# Side-chain recognition between a minibinder and a phosphoribosyltransferase domain

The starting design is a 74-residue minibinder that lays two helices against its target, a phosphoribosyltransferase domain-containing protein from the Parcubacteria group. All structures and binding effects described here are predicted by computation, not measured.

Target sequence: MDKIDPKWSIYCYTWNELEEDILKLVPKIRACGIKFNAIYGVPCGGLMLATKLHYIFDWPIIFGGMDRRTLVVDDISDGMKGGVTLLPYRKRGIVTATIFYHQNSQVEPNIWLRKKEVDYIYFPWQNSPEPIRQILLSP

Starting binder sequence: DTSLLKLLIDTATIVLKSAKKKPKKDRKSPRYHMRILIKQFEDWLKAKEGKGLSAEEAALVAELDRIFKDYKAN

Predicted complex (target, then binder):
């Protein structure tokens, strides 16, 4: 559905990077001083991240009833749409965490690891058809 | 690489267990999340179209198919 502009700078995020970034994310989550009892992941990437964190923290994943003891996660807070999904949680004092943050987002998550400095981050759970790869490699 | 299929299995299992804890009338949110996972799986299958599956991939695909059929039957 989404078209990739051939002039975009692209960062291909890998599964290995995810494992490394989760290890960095865990101590930041523990340090925020909240005794979390649940996790919610914004679909789809946030749900993947929430699953990984669930197996580390043993907090159940929930799909409604989020409150201030819920950790809300997403893969990235970026642009209008990314920020809008996190904004209601931030307004309610619910802790939000992402891997990436772009300063054009309406919402800076409480916790984030890496600044987005490219036009597009391609996460490993995104299915890239071969034509998209050809566009990316074309002069 | 089978990393996405393994993560989908784990995630779908969690969503299915959450849905089964609720009366059927209260399953709108788990149903929404399950539809998203089904779409992700279908997109993966489409990307593999015509390329064949390894034995490990085939086993994981069968496991996912079983999970999604269990969900649809309930």
């Amino acid at each position: 559905m989404d078209k990739i502009d051939p002039k975009w700078s692209i960062y291909c995020y890998t599964w290995n990077e995810l494992e490394e970034d989760i290890l960095k994310l865990v101590p930041k989550i523990r340090a925020c001083g909240i005794k979390f009892n649940a996790i919610y992941g914004v679909p789809c990437g946030g749900l993947m991240l929430a699953t990984k964190l669930h197996y580390i923290f043993d907090w159940p994943i929930i799909f409604g009833g989020m409150d201030r003891r819920t950790l809300v996660v997403d893969d990235i807070s970026d642009g209008m749409k990314g920020g809008v999904t996190l904004l209601p949680y931030r307004k309610r004092g619910i802790v939000t965490a992402t891997i990436f943050y772009h300063q054009n987002s309406q919402v800076e998550p409480n916790i984030w690891l890496r600044k987005k400095e490219v036009d597009y981050i391609y996460f490993p759970w995104q299915n890239s058809p071969e034509p998209i790869r050809q566009i990316l490699l074309s002069p | 690489d089978t990393s996405l299929l393994k993560l989908l299995i784990d995630t779908a299992t969690i969503v299915l267990k959450s849905a089964k804890k609720k009366p059927k009338k209260d399953r709108k949110s788990p149903r929404y999340h399950m539809r998203i996972l089904i779409k992700q799986f279908e997109d993966w299958l489409k990307a593999k179209e015509g390329k064949g599956l390894s034995a490990e991939e085939a086993a994981l695909v069968a496991e996912l198919d079983r999970i999604f059929k269990d969900y649809k039957a309930n």

The binder's first helix crosses a largely hydrophobic surface. Its Ser3 and Leu4 rest on target Trp15, with Leu4 also reaching Trp125, while its Leu7 sits among target Trp15, Met48, Thr51 and Lys52. Binder Thr11 lies against target Leu47 and hydrogen-bonds to Thr51. Farther along, binder Ile14 meets target His54, Tyr55 and Ile61, and binder Val15 and Ser18 touch target Phe63.

From the second helix, Ser29 hydrogen-bonds to the backbone of target Phe63. Binder His33, Ile36 and Leu37 cover a patch formed by target Pro43, Cys44 and Leu47, and binder Gln40 hydrogen-bonds to the backbone of target Trp125.

Each mutant is built on the running best, initially this design, and compared with it. All mutations are in the binder.

## 1. S29L/L37Q

With S29L/L37Q, predicted binding is about the same. Leucine at position 29 cannot make serine's side-chain hydrogen bond to the target backbone, but it lies against the rings of target Tyr40 and Phe63. At position 37, polar glutamine only grazes target Leu47, which the leucine had contacted.

Elsewhere, binder His33 gains a hydrogen bond to target Tyr40, while binder Thr11 loses its bond to target Thr51. The gains and losses may roughly cancel. The starting design remains the running best.

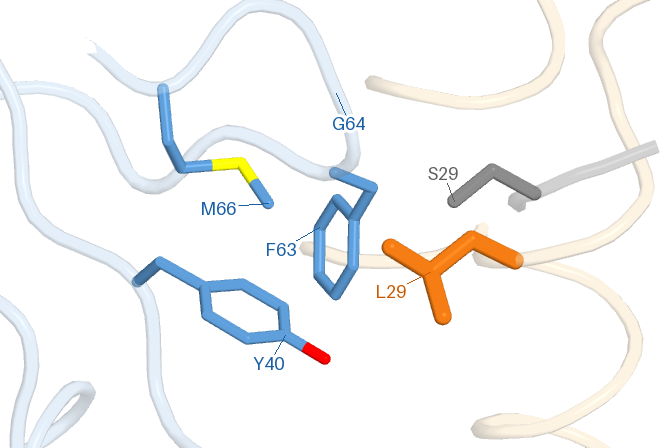
S29L with target Tyr40, Phe63, Gly64 and Met66, showing the old side chain in gray, the new one in orange and the target's residues in blue. Here and below, any dashes link polar atoms that lie close in one sampled model; the text goes by what most predictions agree on, which may be fewer bonds.

## 2. T11M/S29F

The modelled interaction gets much weaker with T11M/S29F. Methionine at position 11 spreads over target Leu47, Met48 and Thr51, but has no hydroxyl to bond with Thr51. Phenylalanine at position 29 touches target Phe63 and Gly64 and likewise gives up a hydrogen bond.

Along the first helix, binder Leu7, Leu8 and Ile14 lose touch with target Lys52, Met48 and His54, respectively. The longer methionine may disturb the seating of this helix, although either mutation could be responsible. Neither is kept.

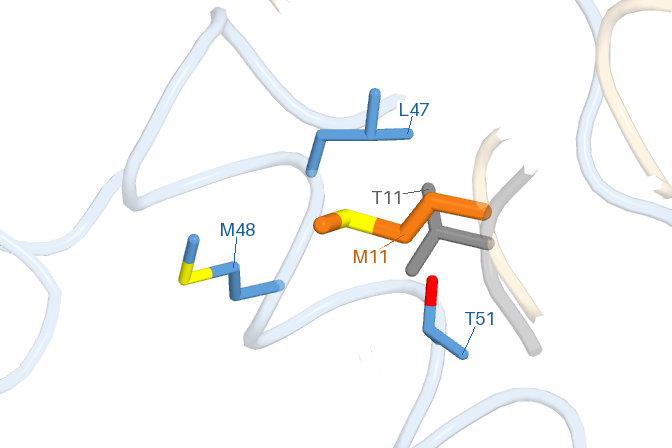
T11M beside target Leu47, Met48 and Thr51.

## 3. L4I/I36H

L4I/I36H makes little difference to predicted binding. Isoleucine, an isomer of leucine, keeps position 4 against target Trp15 and Trp125. Histidine at position 36 touches target Pro43 and Cys44, as isoleucine did.

A few contacts appear nearby, including a hydrogen bond from binder His33 to the backbone of target Gly41, without evident benefit. Both positions seem to accept some change of shape, and the running best is unchanged.

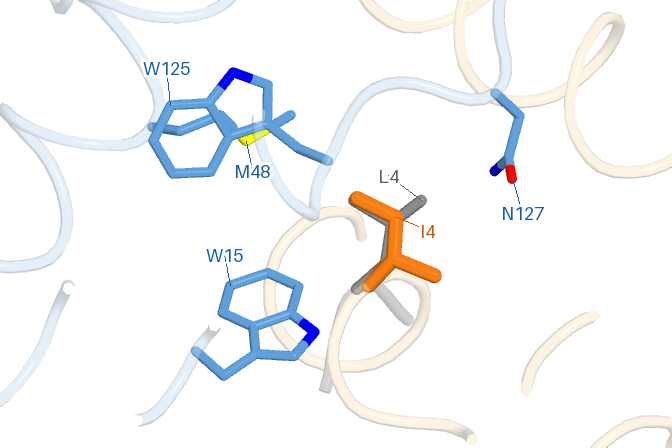
L4I with target Trp15, Met48, Trp125 and Asn127.

## 4. H33L

H33L is predicted to weaken binding greatly. In the middle of the second helix, leucine meets the same target residues as histidine: Pro43, Leu47 and Phe63. One turn away, however, binder Leu37 loses contact with target Leu47.

A nonpolar side chain looks well suited to these partners, and that small loss hardly explains so large an effect. Branched leucine may fit this arrangement of the helix less well than a flat ring does. His33 stays.

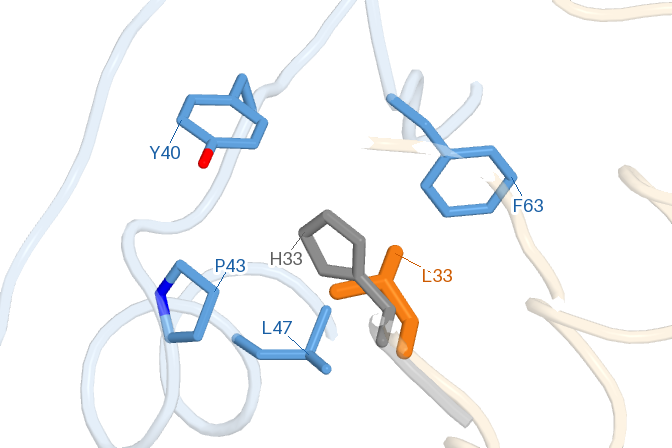
H33L among target Tyr40, Pro43, Leu47 and Phe63.

## 5. S29K

S29K makes the modelled interaction stronger. Near the start of the second helix, serine had touched target Phe63 and hydrogen-bonded to its backbone. Lysine loses that bond and only brushes the residue.

The contacts therefore do not account for the gain. Lysine's charge or its greater tendency to form a helix could contribute, but both are conjecture. The S29K mutant becomes the running best.

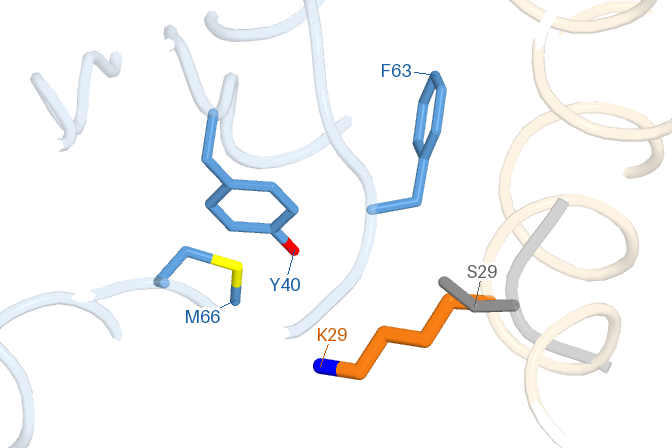
S29K near target Tyr40, Phe63 and Met66.

## 6. H33L

Made now in the presence of Lys29, H33L is predicted to weaken binding. Leucine again takes over histidine's contacts with target Pro43, Leu47 and Phe63, and binder Leu37 again parts from target Leu47.

The repetition suggests that, in these two backgrounds, the exchange slightly alters how the second helix sits. Matching hydrophobic residues is evidently not enough. The running best retains His33.

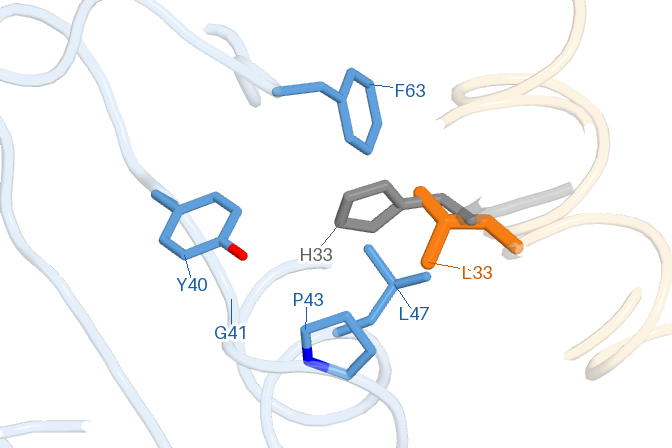
H33L with target Tyr40, Gly41, Pro43, Leu47 and Phe63.

## 7. I36Y/L37W

Predicted binding becomes far weaker with I36Y/L37W. Before the change, binder Ile36 lies against target Pro43 and Cys44, and binder Leu37 against target Leu47. Afterwards, the model cannot place the binder reliably, so no new contacts can be assigned.

Two adjacent large rings may exceed the room between the second helix and the target, though their effects cannot be separated. The mutant is set aside.

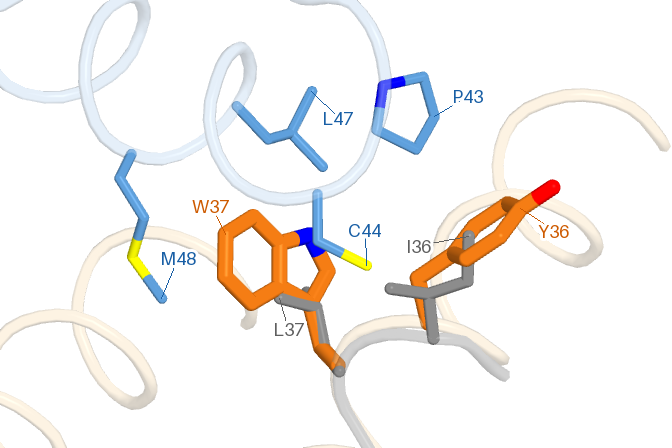
I36Y/L37W with target Pro43, Cys44, Leu47 and Met48.

## 8. K22R/L37W

K22R/L37W is predicted to weaken binding sharply. Binder Lys22 sits in the loop between the two helices and has no consistent target contact, whereas Leu37 touches target Leu47. The mutant's position on the target is again uncertain.

Arginine preserves the loop's charge, and L37W is common to this mutant and the previous one. Tryptophan's bulk at position 37 is thus the likelier cause, although it is not tested alone. Neither mutation is carried forward.

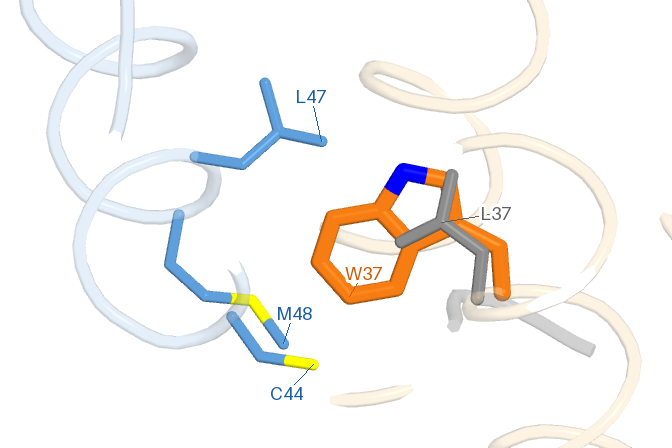
L37W near target Cys44, Leu47 and Met48.

## 9. P30Y/H33L

Together, P30Y and H33L are predicted to strengthen binding. Tyrosine replaces proline against target Phe63, offering an aromatic partner for its ring. Leu33 touches target Pro43 and Phe63 but lacks histidine's contact with Leu47.

The interface shifts around them. Binder Ile14 leaves target Tyr55 and reaches Phe63, and binder Lys29 now hydrogen-bonds to the Phe63 backbone. Binder Ile36 and Leu37 lose target Pro43 and Leu47, respectively.

H33L alone is unfavorable in this same background (mutant 6), so adding P30Y reverses the outcome, plausibly by drawing the binder more closely around Phe63. Whether Tyr30 would do as well with His33 is untested. Both mutations join Lys29 in the running best.

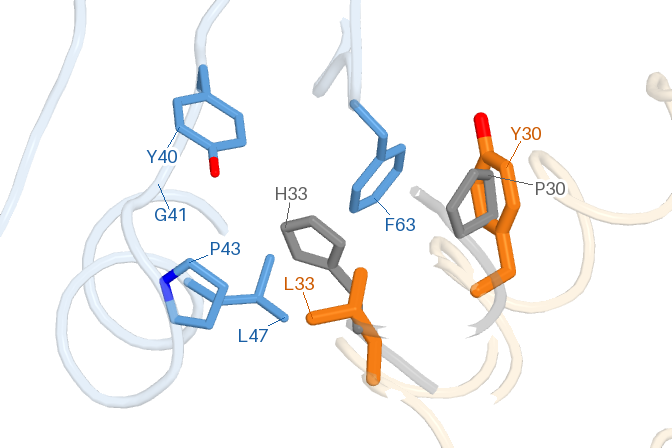
P30Y/H33L with target Tyr40, Gly41, Pro43, Leu47 and Phe63.

## 10. I36V/D43L

With I36V/D43L, the modelled interaction weakens considerably. Valine keeps position 36 against target Cys44, though with one carbon fewer. Farther down the second helix, leucine rests on target Asn127, which Asp43 had only skimmed.

No contact is lost, so the cause is unclear. Valine may fill its space too loosely, or leucine may be a poor neighbor for polar asparagine. Binder Ile36 and Asp43 remain.

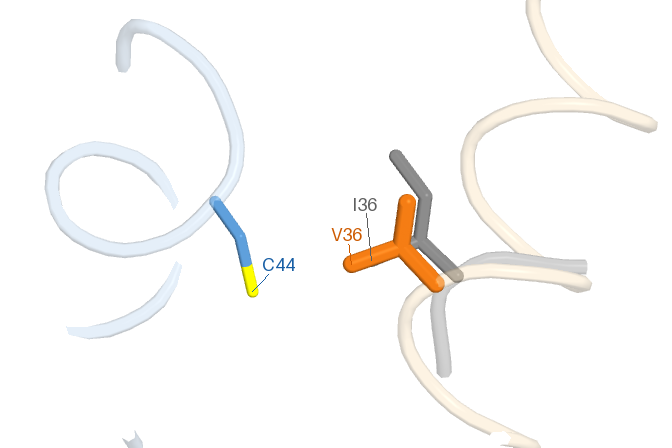
I36V beside target Cys44.

## 11. T11N

T11N is predicted to weaken binding severely. In the middle of the first helix, threonine combines a nonpolar contact with target Leu47 and a hydrogen bond to target Thr51. With asparagine, no dependable binding arrangement emerges.

Asparagine can form hydrogen bonds, but it has a different reach and no methyl group. Together with the methionine in mutant 2, this suggests that the site favors threonine's compact mix of polar and nonpolar character. Thr11 is retained.

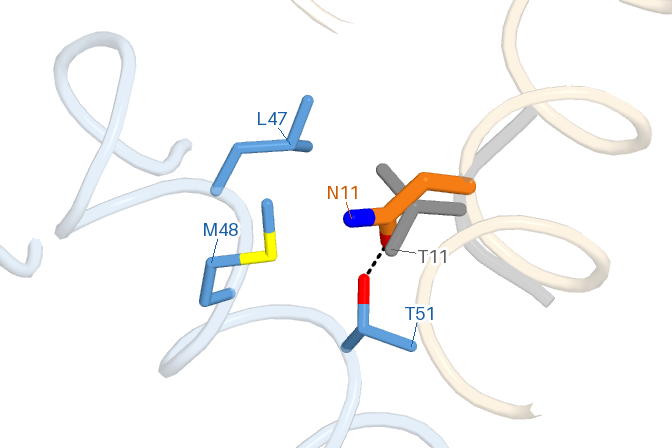
T11N with target Leu47, Met48 and Thr51.

## 12. S3K

The modelled interaction is essentially unchanged by S3K. Lysine touches target Trp15, just as serine does. Position 3 lies near the binder's amino terminus, at the edge of the interface, where a long charged side chain can probably point its tip into solvent. With no clear gain, the running best keeps Ser3.

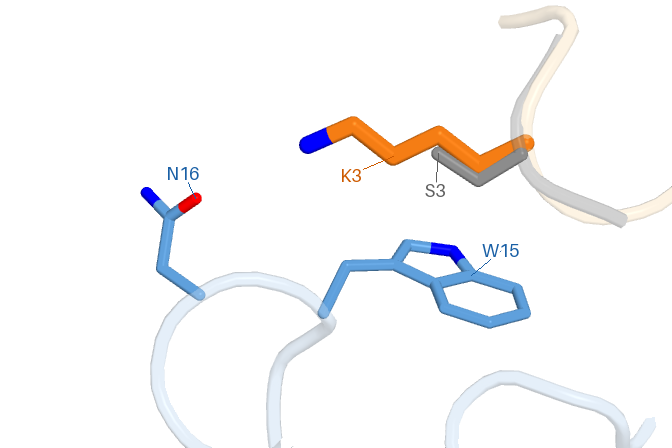
S3K near target Trp15 and Asn16.

## 13. L7S

L7S brings a large drop in predicted binding strength. Leucine here fills a hollow lined by target Trp15, Met48, Thr51 and Lys52, and the serine mutant cannot be positioned with confidence.

A small polar side chain would leave much of that hollow empty and offer little to its nonpolar walls. Leu7 appears to anchor the first helix, and it is kept.

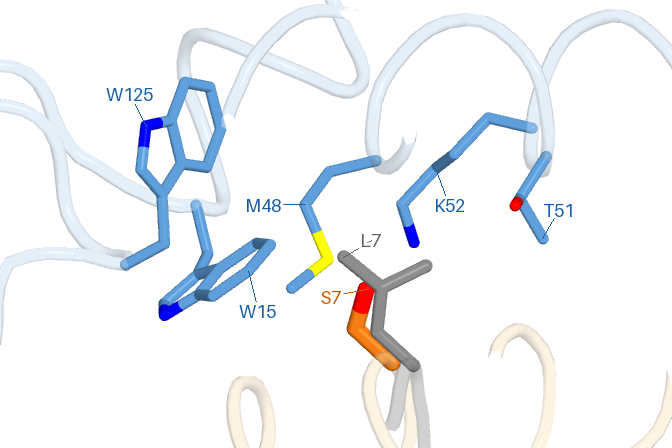
L7S among target Trp15, Met48, Thr51, Lys52 and Trp125.

## 14. L7W/L33M

The modelled interaction is much weaker for L7W/L33M. Tryptophan at position 7 retains target Met48 and Thr51 but loses Trp15 and Lys52. Methionine at position 33 preserves leucine's contacts with target Pro43 and Phe63.

Binder Ile14 and Ser18 both leave target Phe63, and binder Lys29 loses its hydrogen bond to that residue's backbone. An oversized ring at position 7 could displace the helix in this way, though L33M may contribute. The running best stands.

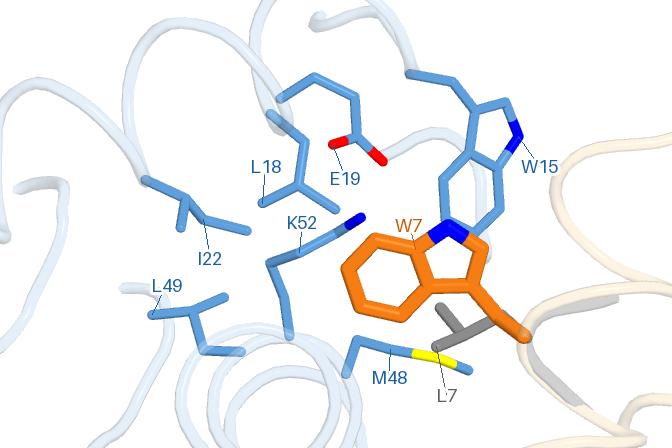
L7W with target Trp15, Leu18, Ile22, Met48 and Lys52.

## 15. L7W/L33Y

L7W/L33Y is predicted to weaken binding substantially. This time Trp7 touches target Trp15, Met48 and Lys52 and extends to Leu18 and Ile22, but loses Thr51. Binder Tyr33 keeps target Pro43 and Phe63, adds Leu47 and hydrogen-bonds to Tyr40.

The added contacts do not explain the result, and they show that touching more of the target need not mean fitting it better. L7W, shared with mutant 14, is a reasonable suspect, although position 33 changes in both. Neither mutation is adopted.

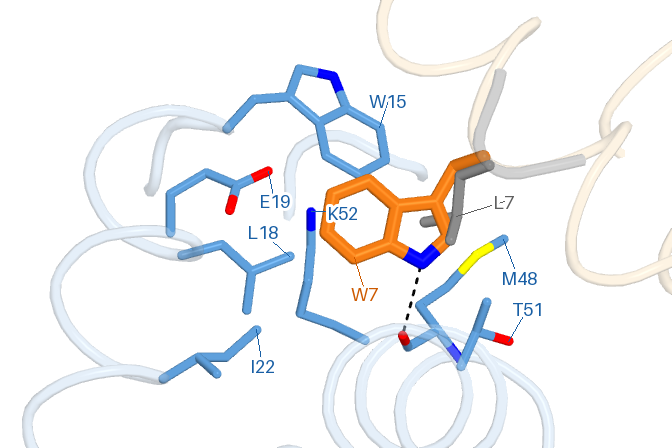
L7W beside target Trp15, Leu18, Ile22, Met48, Thr51 and Lys52.

## 16. L4W

Predicted binding gets weaker with L4W. Tryptophan maintains leucine's contacts with target Trp15 and Trp125 and also reaches Met48, so no lost partner accounts for the decline.

Since isoleucine is tolerated here in mutant 3, the space near the two target tryptophans may suit a medium aliphatic side chain better than a rigid double ring. Leu4 stays in the running best.

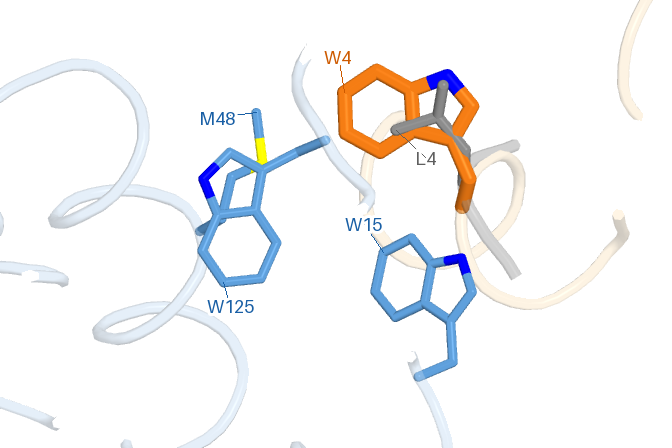
L4W with target Trp15, Met48 and Trp125.

## 17. S18N/I36F

S18N/I36F is predicted to strengthen binding. Near the end of the first helix, asparagine touches target Phe63 as serine did. Phenylalanine at position 36 keeps target Cys44 and extends to Met48, while binder Tyr32 also comes against Cys44.

Aromatic rings associate well with the polarizable sulfur of cysteine and methionine, which makes I36F a plausible source of the gain. Its share cannot be separated from that of S18N, however. Both enter the running best.

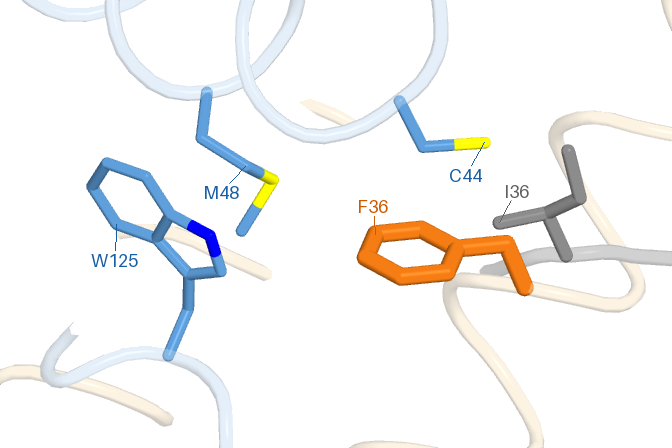
I36F with target Cys44, Met48 and Trp125.

## 18. L33W

The modelled interaction weakens with L33W. In the current running best, binder Leu33 touches target Pro43, Leu47 and Phe63. Tryptophan meets the same residues, and binder Tyr32 gains a contact with target Pro43.

The contacts offer no clear reason for the loss. With rings already at binder positions 30 and 36, tryptophan may crowd this face of the helix. Leu33 is retained.

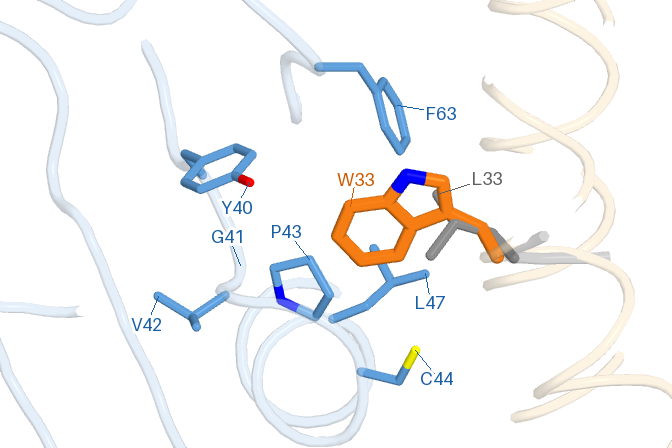
L33W among target Tyr40, Pro43, Cys44, Leu47 and Phe63.

## 19. L4W/F36Y

L4W/F36Y is predicted to weaken binding. Position 4 keeps target Trp15 and Trp125, but tryptophan reaches Met48 and gives up the contact with Asn127 that leucine now makes. Tyrosine at position 36 touches target Cys44 and Met48 as phenylalanine does, with no hydrogen bond to the target for its hydroxyl.

L4W alone is unfavorable in mutant 16 and could explain this result too, leaving the effect of F36Y uncertain. Neither is kept.

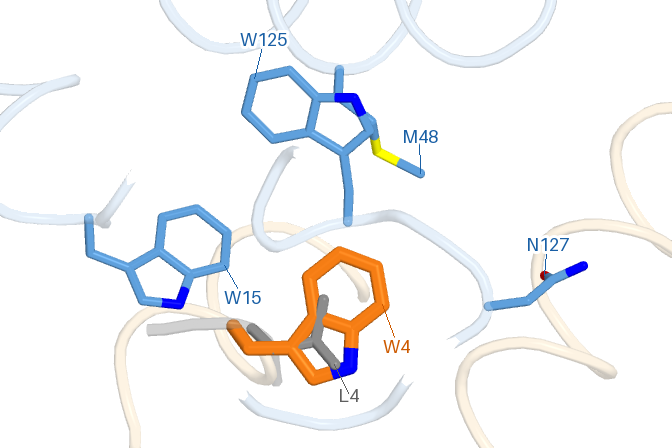
L4W near target Trp15, Met48, Trp125 and Asn127.

## The final design and what the target favors

The best design overall is mutant 17, which carries S18N/S29K/P30Y/H33L/I36F. It is predicted to bind far more strongly than the starting design, and its interface is modelled with confidence.

Final binder sequence: DTSLLKLLIDTATIVLKNAKKKPKKDRKKYRYLMRFLIKQFEDWLKAKEGKGLSAEEAALVAELDRIFKDYKAN

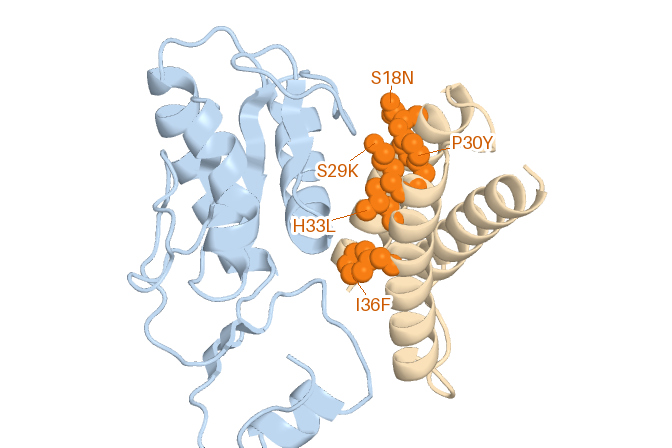
The whole final complex, with the target in pale blue, the binder in pale orange and the side chains that differ from the start as orange spheres.

On the first helix, the predictions favor keeping medium-sized side chains in place. Binder Leu7 fills the hollow at target Trp15, Met48, Thr51 and Lys52, and binder Thr11 supplies both a methyl group for target Leu47 and a hydroxyl for Thr51. Position 4 suits leucine, or probably isoleucine, against target Trp15 and Trp125. Position 3 accepts serine or lysine.

Both helices converge on target Phe63. The favored arrangement surrounds it with binder Ile14, Val15, Asn18, Tyr30 and Leu33, while binder Lys29 hydrogen-bonds to its backbone. Farther along the second helix, the best design sets Phe36 against target Cys44 and Met48, Leu37 against Met48, and Asp43 beside the polar Asn127 and Ser128.

The predictions argue against serine at binder position 7, asparagine at 11, tryptophan at 4 or 33, and replacing His33 with leucine without Tyr30. Tryptophan at 7 or 37, T11M/S29F and I36V/D43L also look unfavorable, though that evidence comes only from double mutants. Overall, they favor a close fit over added bulk, with aromatic rings at positions 30 and 36, where the target appears to have room for them.